# Interface Mutations in an Antibody Fv Designed Against a Crystallin Domain

The target was a beta/gamma crystallin 'Greek key' domain-containing protein from Bacillales.

Target sequence: MIYNHLGYDLDVRASVNTFYEHINGDGHKYTLLSGESQEYVGDWWNDRISSVRVGPKTLVILFEHRGFKGRIKYLENLGDTPQLFNIHQGWSNDKISSIVTYRLC

Starting Fv, numbered sequentially along each chain: VH: QVQLVQSGAEVKKPGASVKVSCKASGYTFTDHSIHWVRQAPGQGLEWVGWIGPDGSFTFYAQKFRGRVTMTRDTSISTAYMELSRLRSDDTAVYYCARLQNGYDFFNSSFDPWGRGTLVTVSS VL: QAVLTQPPSVSGAPGQRVTISCTGSSSNIGGYPYVHWYQQLPGTAPKLLIYENNKRPSGVPDRFSGSKSGTSASLAITGLQAEDEADYYCQSSDISKLAKVFGGGTQLTVL

This is the structural model for those sequences.
Amino acid sequence: MIYNHLGYDLDVRASVNTFYEHINGDGHKYTLLSGESQEYVGDWWNDRISSVRVGPKTLVILFEHRGFKGRIKYLENLGDTPQLFNIHQGWSNDKISSIVTYRLC
Amino acid sequence: QVQLVQSGAEVKKPGASVKVSCKASGYTFTDHSIHWVRQAPGQGLEWVGWIGPDGSFTFYAQKFRGRVTMTRDTSISTAYMELSRLRSDDTAVYYCARLQNGYDFFNSSFDPWGRGTLVTVSS
Amino acid sequence: QAVLTQPPSVSGAPGQRVTISCTGSSSNIGGYPYVHWYQQLPGTAPKLLIYENNKRPSGVPDRFSGSKSGTSASLAITGLQAEDEADYYCQSSDISKLAKVFGGGTQLTVL
């Protein structure tokens, strides 16, 4: 279930974030627009996300548990082009269950 | 006992900068974020921003972006807030506060608070 | 400008019960974020009074209680005492703003 809470950022250009099964943008994938969130990534994607391509001017916050709980990892792209982040190291390796995204401009 | 000890009061002129310190003791400093909250005379509490437990991430309320910088030095368990291009309406008591549960960022409370640092901006 | 709405003042006589409301929106109190309450005595830093909607830290008397329903929260104080005269702030988080948000504060006067 994708929830949109864009009441804050009025930039009309969509920014796309892509979530990948494997590192380096590999494997199965899906997208969220900046400002969208997932209280739960779903049974298949739960604990499977290994890399994220973050769109321009976007902050992605990854959560360990459903409902935006647990440890968090911040993926911040202040640039004008998408930026790939591998999340396979540390606590976030295959542990992501919920996601929030924010348009920074 | 968990404590946050802040630096002393500051008097500044408009256009200057101020750097307030917040020294932590009685807990594992790197397990908790530090938040900064200010209170202008006779006014309510206003969240300024925060710095994450390892210092790798900061986020500031929109009205302070471009003028505030938050840092931390884990070797001396101290967090800092620097506010630049000061204006008279920046006169306030500036508090540091520890996020009590570092694993529940959006739901956790502030405990404890520092005693505050009065910053007065006048010509 | 406070994100959460509190009455500016409330009053009561010793021994009475008073309540302080705190109203937000679906992006904060009406969502999953908890509500916390702080007491601020004159000239002092805020002190945690109620956390996670209705829990009391050690040392806070049981005459202080909190609740949350819908987009609103409430702090109740029973057996009102002179030392309860203070400012009270509610606080939550706002997911849409990625921010901590406070109420405007309520000045409690004990008559």

All structures, and all gains or losses in binding, were computational estimates rather than measurements.

## The heavy-chain loops near target G70 and Y74

The first step compared heavy-chain G102D and Y103D with the starting design, and predicted binding strongly favored the variant. In CDR-H3, D102 brushed target G70 and I72, whereas glycine had made no steady contact. D103 gave up the tyrosine's packing on target R71 but kept its backbone hydrogen bond with G70. Heavy-chain F59 and F106 gained packing on target Y102 and V100, respectively. Negative charge may have suited the basic K69 and R71 of the target, although neither mutation was tested alone. Both were carried forward.

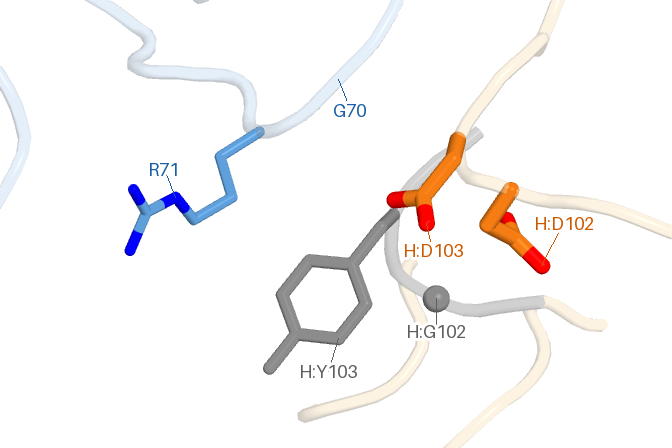
Heavy-chain Y103D and G102D beside target G70 and R71, with old side chains in gray, new ones in orange and target residues in blue. Each close-up shows one of several predicted models, with close polar atoms joined by dashes; a bond that most other predictions lack is treated as absent in the text.

In the heavy-chain G52N and D102E mutant, predicted binding was greatly enhanced over the best design so far. N52, in CDR-H2, lightly touched target Y74, which the glycine had not steadily reached, while E102 only grazed target G70. Such faint contacts did not explain the size of the gain. This variant, retaining D103, became the best design so far.

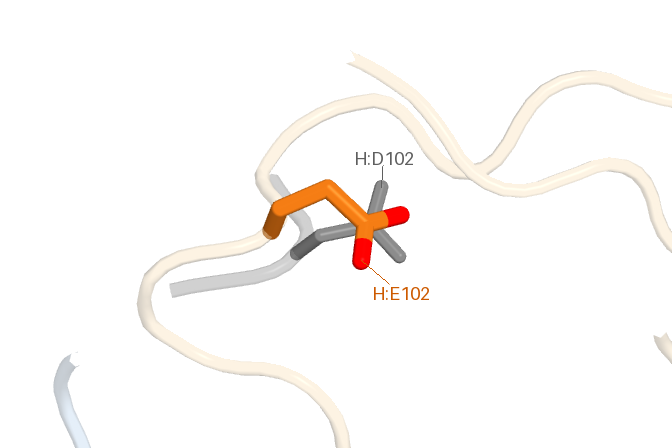
Heavy-chain D102E, with no target residue near enough to be drawn.

## The light-chain contacts and their heavy-chain partners

Heavy-chain F57S with light-chain Y32L was predicted to leave the Fv a far poorer binder than the best design so far. F57, in CDR-H2, had lain against the target's strand residues L59, Y74 and E76. Y32, in CDR-L1, had covered target G67 and F68 and hydrogen-bonded to the G67 backbone. The variant could not be placed reliably, perhaps because two aromatic supports had gone at once, and it was set aside.

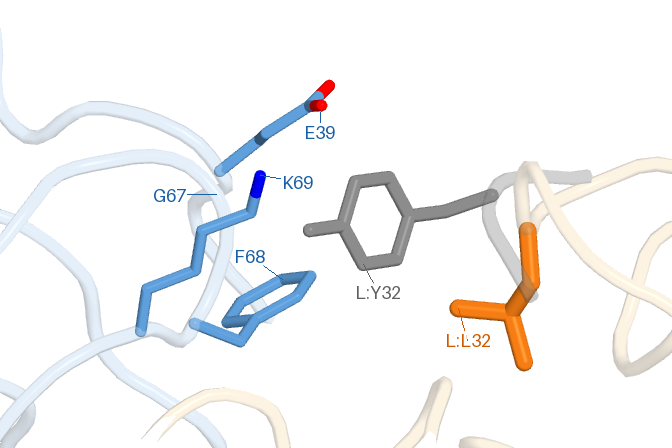
Light-chain Y32L, superimposed on the earlier design's pose, with target E39, G67, F68 and K69.

When light-chain Y32V and L98I were set against the best design so far, the advantage in computed binding stayed with that design. V32 made no lasting contact with the target's G67 loop. In CDR-L3, I98 kept the leucine's contacts with target I61 and Y102 and added V100. Elsewhere, heavy-chain D104 lost its salt bridge to target K69. The extra hydrophobic contact apparently could not offset the losses along the loop.

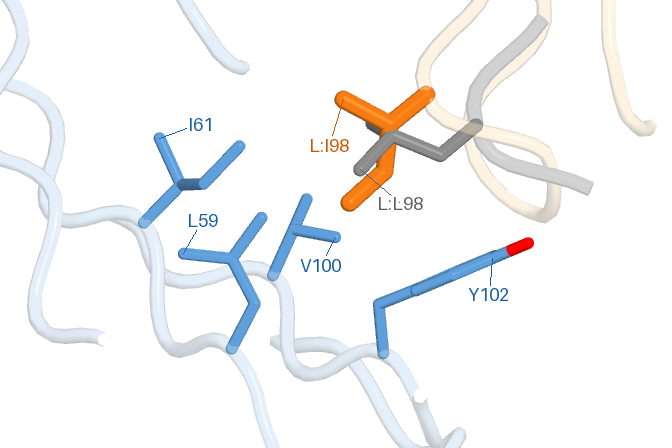
Light-chain L98I among target L59, I61, V100 and Y102.

The next mutant combined heavy-chain F57T with light-chain L98V, and its modelled binding was sharply diminished. No dependable pose emerged. Both replacements were smaller and branched close to the backbone, so they may have fallen short of the strand surface that F57 had met at target L59 and Y74, and L98 at target I61 and Y102.

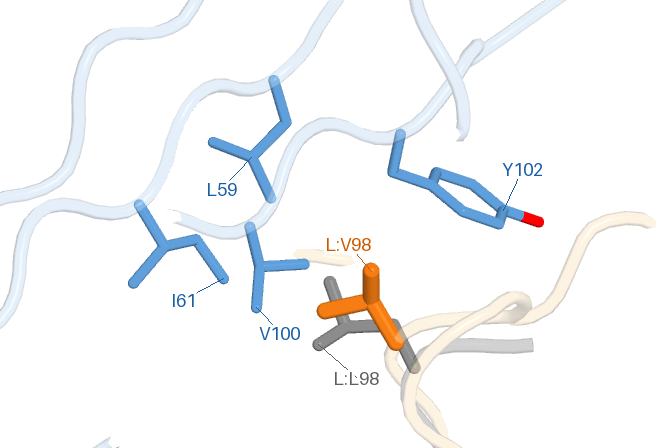
Light-chain L98V with target L59, I61, V100 and Y102.

Heavy-chain F106V and light-chain I95V were predicted to make a poorer binder than the best design so far. In CDR-H3, F106 had spanned target F68 and V100, but valine reached only F68. In CDR-L3, position 95 exchanged its contact with target F68 for one with V100. Both sites remained hydrophobic, which suggested that side-chain size and shape also mattered on this patch.

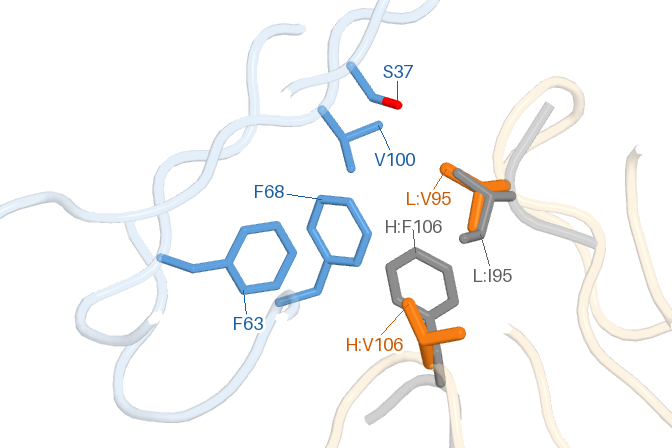
Light-chain I95V and heavy-chain F106V near target S37, F63, F68 and V100.

## The target's strands and the K69 loop

Between the variant carrying heavy-chain F57V and D104N and the best design so far, predicted binding heavily favored the latter. V57 still met target L59 and Y74 but no longer E76. N104, in CDR-H3, stayed against target K69, but its neutral amide could not form the aspartate's salt bridge. The smaller packing surface, the missing charge or both may have been responsible.

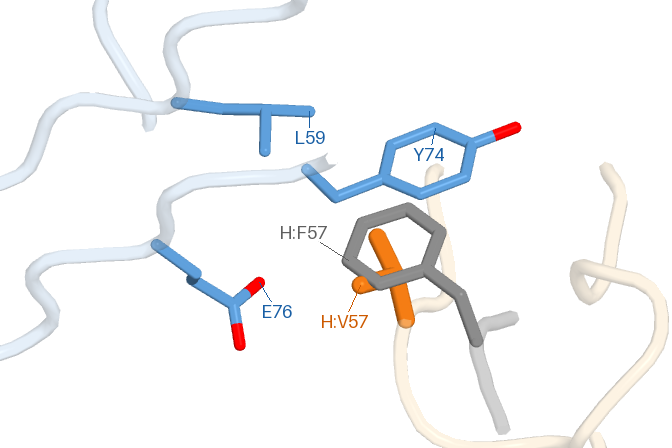
Heavy-chain F57V facing target L59, Y74 and E76.

With heavy-chain F105G and light-chain I95T, expected binding fell steeply. F105, in CDR-H3, had rested on target I72, and I95 on target F68. The variant had no trustworthy placement from which to read new contacts. Removing one hydrophobic side chain and making the other smaller and more polar plausibly weakened both sites, and glycine may also have loosened the loop.

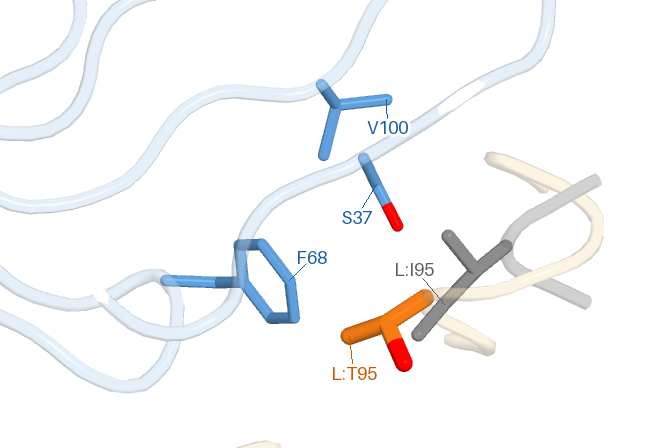
Light-chain I95T near target S37, F68 and V100.

Heavy-chain F57L and F105H were predicted to yield a much weaker binder than the best design so far. L57 retained target Y74 but lost L59 and E76, while H105 still lay on target I72. The Fv shifted, and heavy-chain D104 traded its salt bridge with target K69 for a hydrogen bond to the G70 backbone. Although hydrophobic, leucine seemed unable to cover the strands as the flat phenyl ring had.

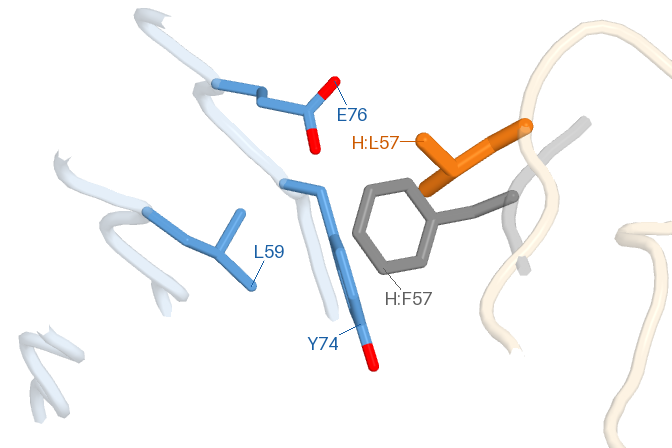
Heavy-chain F57L beside target L59, Y74 and E76.

The next step set heavy-chain F59L and light-chain K97F against the best design so far, which kept a wide lead in predicted binding. F59, in CDR-H2, had packed against target L59 and Y102, whereas its replacement found no steady partner. In CDR-L3, K97 had only skimmed target Y102, and F97 settled on target H5 instead. The pose moved, and the heavy-chain framework residue R65 lost its hydrogen bond to target Y102. The new aromatic contact appeared a poor exchange for the hold around that tyrosine.

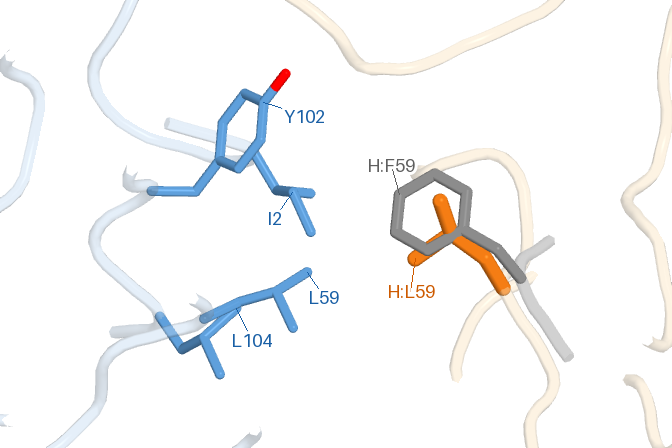
Heavy-chain F59L with target I2, L59, Y102 and L104.

## The surface around target I72 and Y74

In the heavy-chain F57A and F105N mutant, computed binding was greatly reduced. The two phenylalanines had covered neighboring parts of a target strand, F57 at Y74 and E76 and F105 at I72. Alanine offered only a methyl group and asparagine a polar amide, which may have been why no convincing bound arrangement was found.

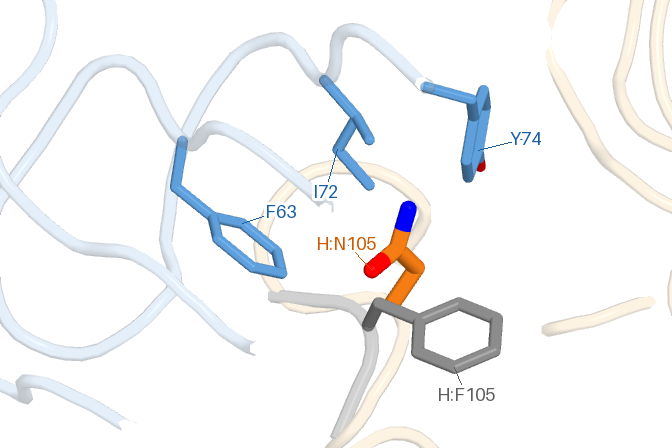
Heavy-chain F105N, overlaid on the earlier design's pose, with target F63, I72 and Y74.

Heavy-chain F105R and light-chain L98K were expected to leave the Fv a far weaker binder than the best design so far. The original residues had contacted nonpolar surface, F105 at target I72 and L98 at target I61 and Y102. The variant's position on the target was uncertain. Burying a charge without a partner is costly, and that penalty could have applied at either site.

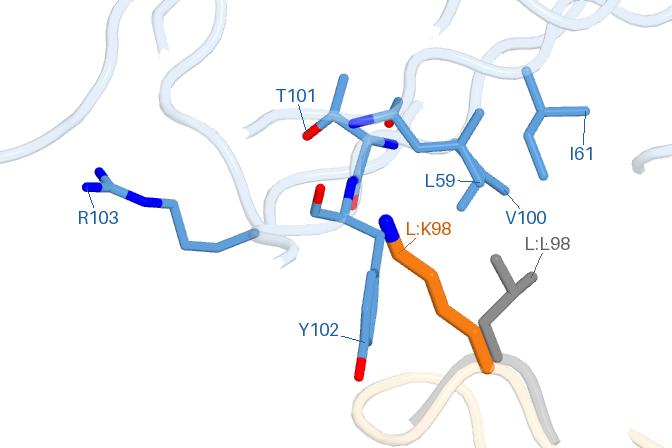
Light-chain L98K, placed on the earlier design's pose, with target residues including L59, I61, V100 and Y102.

Heavy-chain F57H with D104R conceded a large predicted binding advantage to the best design so far. Histidine put a smaller, more polar ring where F57 had met target L59, Y74 and E76, and arginine reversed the charge that had paired with target K69. Repulsion from that lysine was a reasonable explanation, but without a reliable pose the new contacts could not be examined.

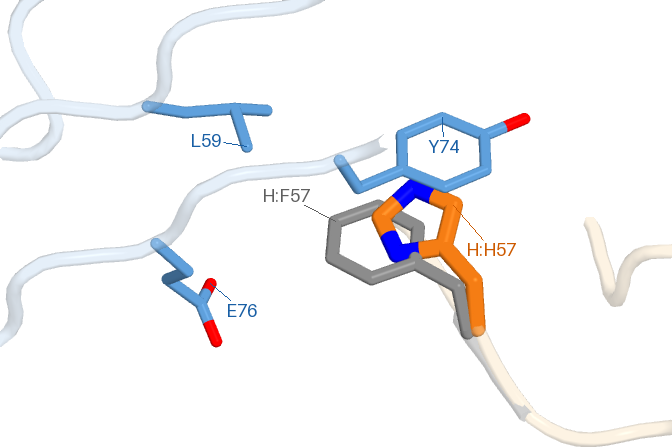
Heavy-chain F57H, superimposed on the earlier design's pose, beside target L59, Y74 and E76.

## CDR-H2 and target E76

For the heavy-chain F57R and F105M mutant, modelled binding was much diminished. R57 kept the contact with target Y74 and formed a salt bridge with E76 but left L59, while M105 remained on target I72. As the Fv shifted, heavy-chain F59 and R65 both lost their hold on target Y102. The new ion pair apparently did not compensate for these disruptions.

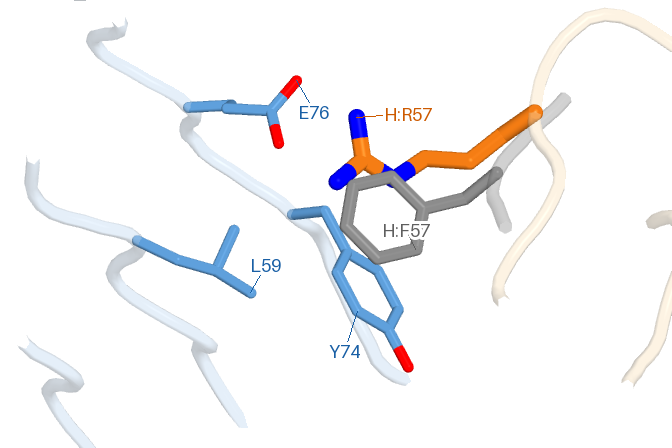
Heavy-chain F57R with target L59, Y74 and E76.

Heavy-chain F57Y and F59R were predicted to produce a much poorer binder than the best design so far. Y57 preserved the phenylalanine's packing and added a hydrogen bond to target E76. R59, however, lost the packing on target L59 and Y102 and merely grazed L104. Hydrogen bonds from heavy-chain R65 to target Y102 and from light-chain Y32 to target G67 also disappeared. The contacts pointed toward F59R as the costlier mutation, although the pairing left this unproven.

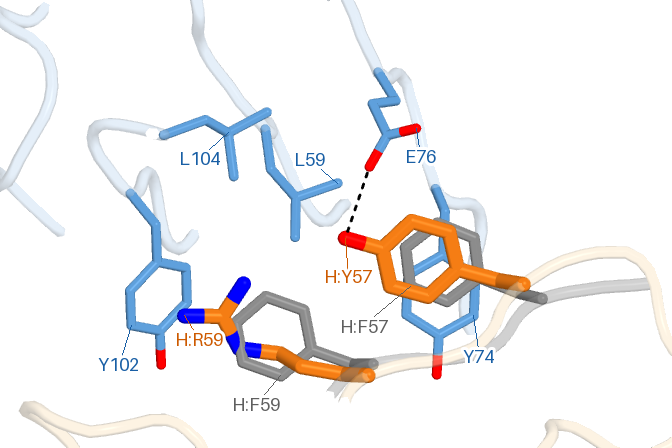
Heavy-chain F57Y and F59R near target L59, Y74, E76, Y102 and L104.

When heavy-chain W50F and F57R were compared with the best design so far, computed binding strongly favored the existing design. In CDR-H2, F50 lay against target Y74 as tryptophan had, and R57 again paired with target E76 while losing L59. The pose shifted, and heavy-chain F59 and R65 again released target Y102. This recurrence in both F57R variants suggested a role for the arginine, leaving the effect of W50F unresolved.

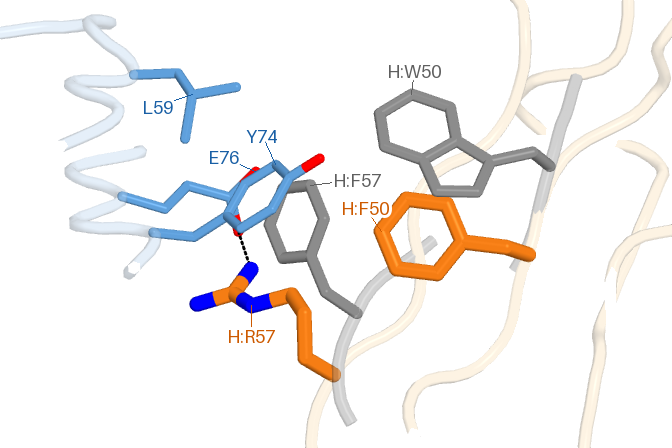
Heavy-chain F57R and W50F beside target L59, Y74 and E76.

## The interface as a whole

The best design overall came from the second step and differed from the start by heavy-chain G52N, G102E and Y103D. Its predicted binding was far better than that of the starting Fv, and its interface was modelled with moderate confidence.

Its sequence was: VH: QVQLVQSGAEVKKPGASVKVSCKASGYTFTDHSIHWVRQAPGQGLEWVGWINPDGSFTFYAQKFRGRVTMTRDTSISTAYMELSRLRSDDTAVYYCARLQNEDDFFNSSFDPWGRGTLVTVSS VL: QAVLTQPPSVSGAPGQRVTISCTGSSSNIGGYPYVHWYQQLPGTAPKLLIYENNKRPSGVPDRFSGSKSGTSASLAITGLQAEDEADYYCQSSDISKLAKVFGGGTQLTVL

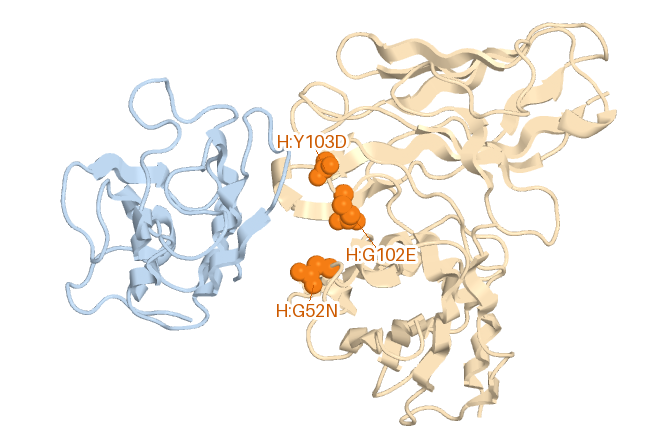
The whole final complex, with the target in pale blue, the Fv in pale orange and side chains that differ from the start as orange spheres.

Because mutations came in pairs, preferences at single positions remained inferences. The predictions favored broad aromatic coverage of the target's strands, with heavy-chain W50 on target Y74, F57 across L59, Y74 and E76, F59 on L59 and Y102, and F105 on I72. They also favored heavy-chain F106 bridging target F68 and V100, light-chain Y32 on the target's G67 loop, and aliphatic light-chain I95 and L98 against target F68 and I61, respectively.

Among polar residues, the predictions favored an acidic heavy-chain stretch of E102, D103 and D104, providing a backbone hydrogen bond to target G70 and a salt bridge to K69, together with heavy-chain N52 near target Y74 and R65 bonded to target Y102. They disfavored variants that shrank the hydrophobic side chains, made them polar or charged, or removed the negative charge at heavy-chain 104, even when a new contact appeared in return.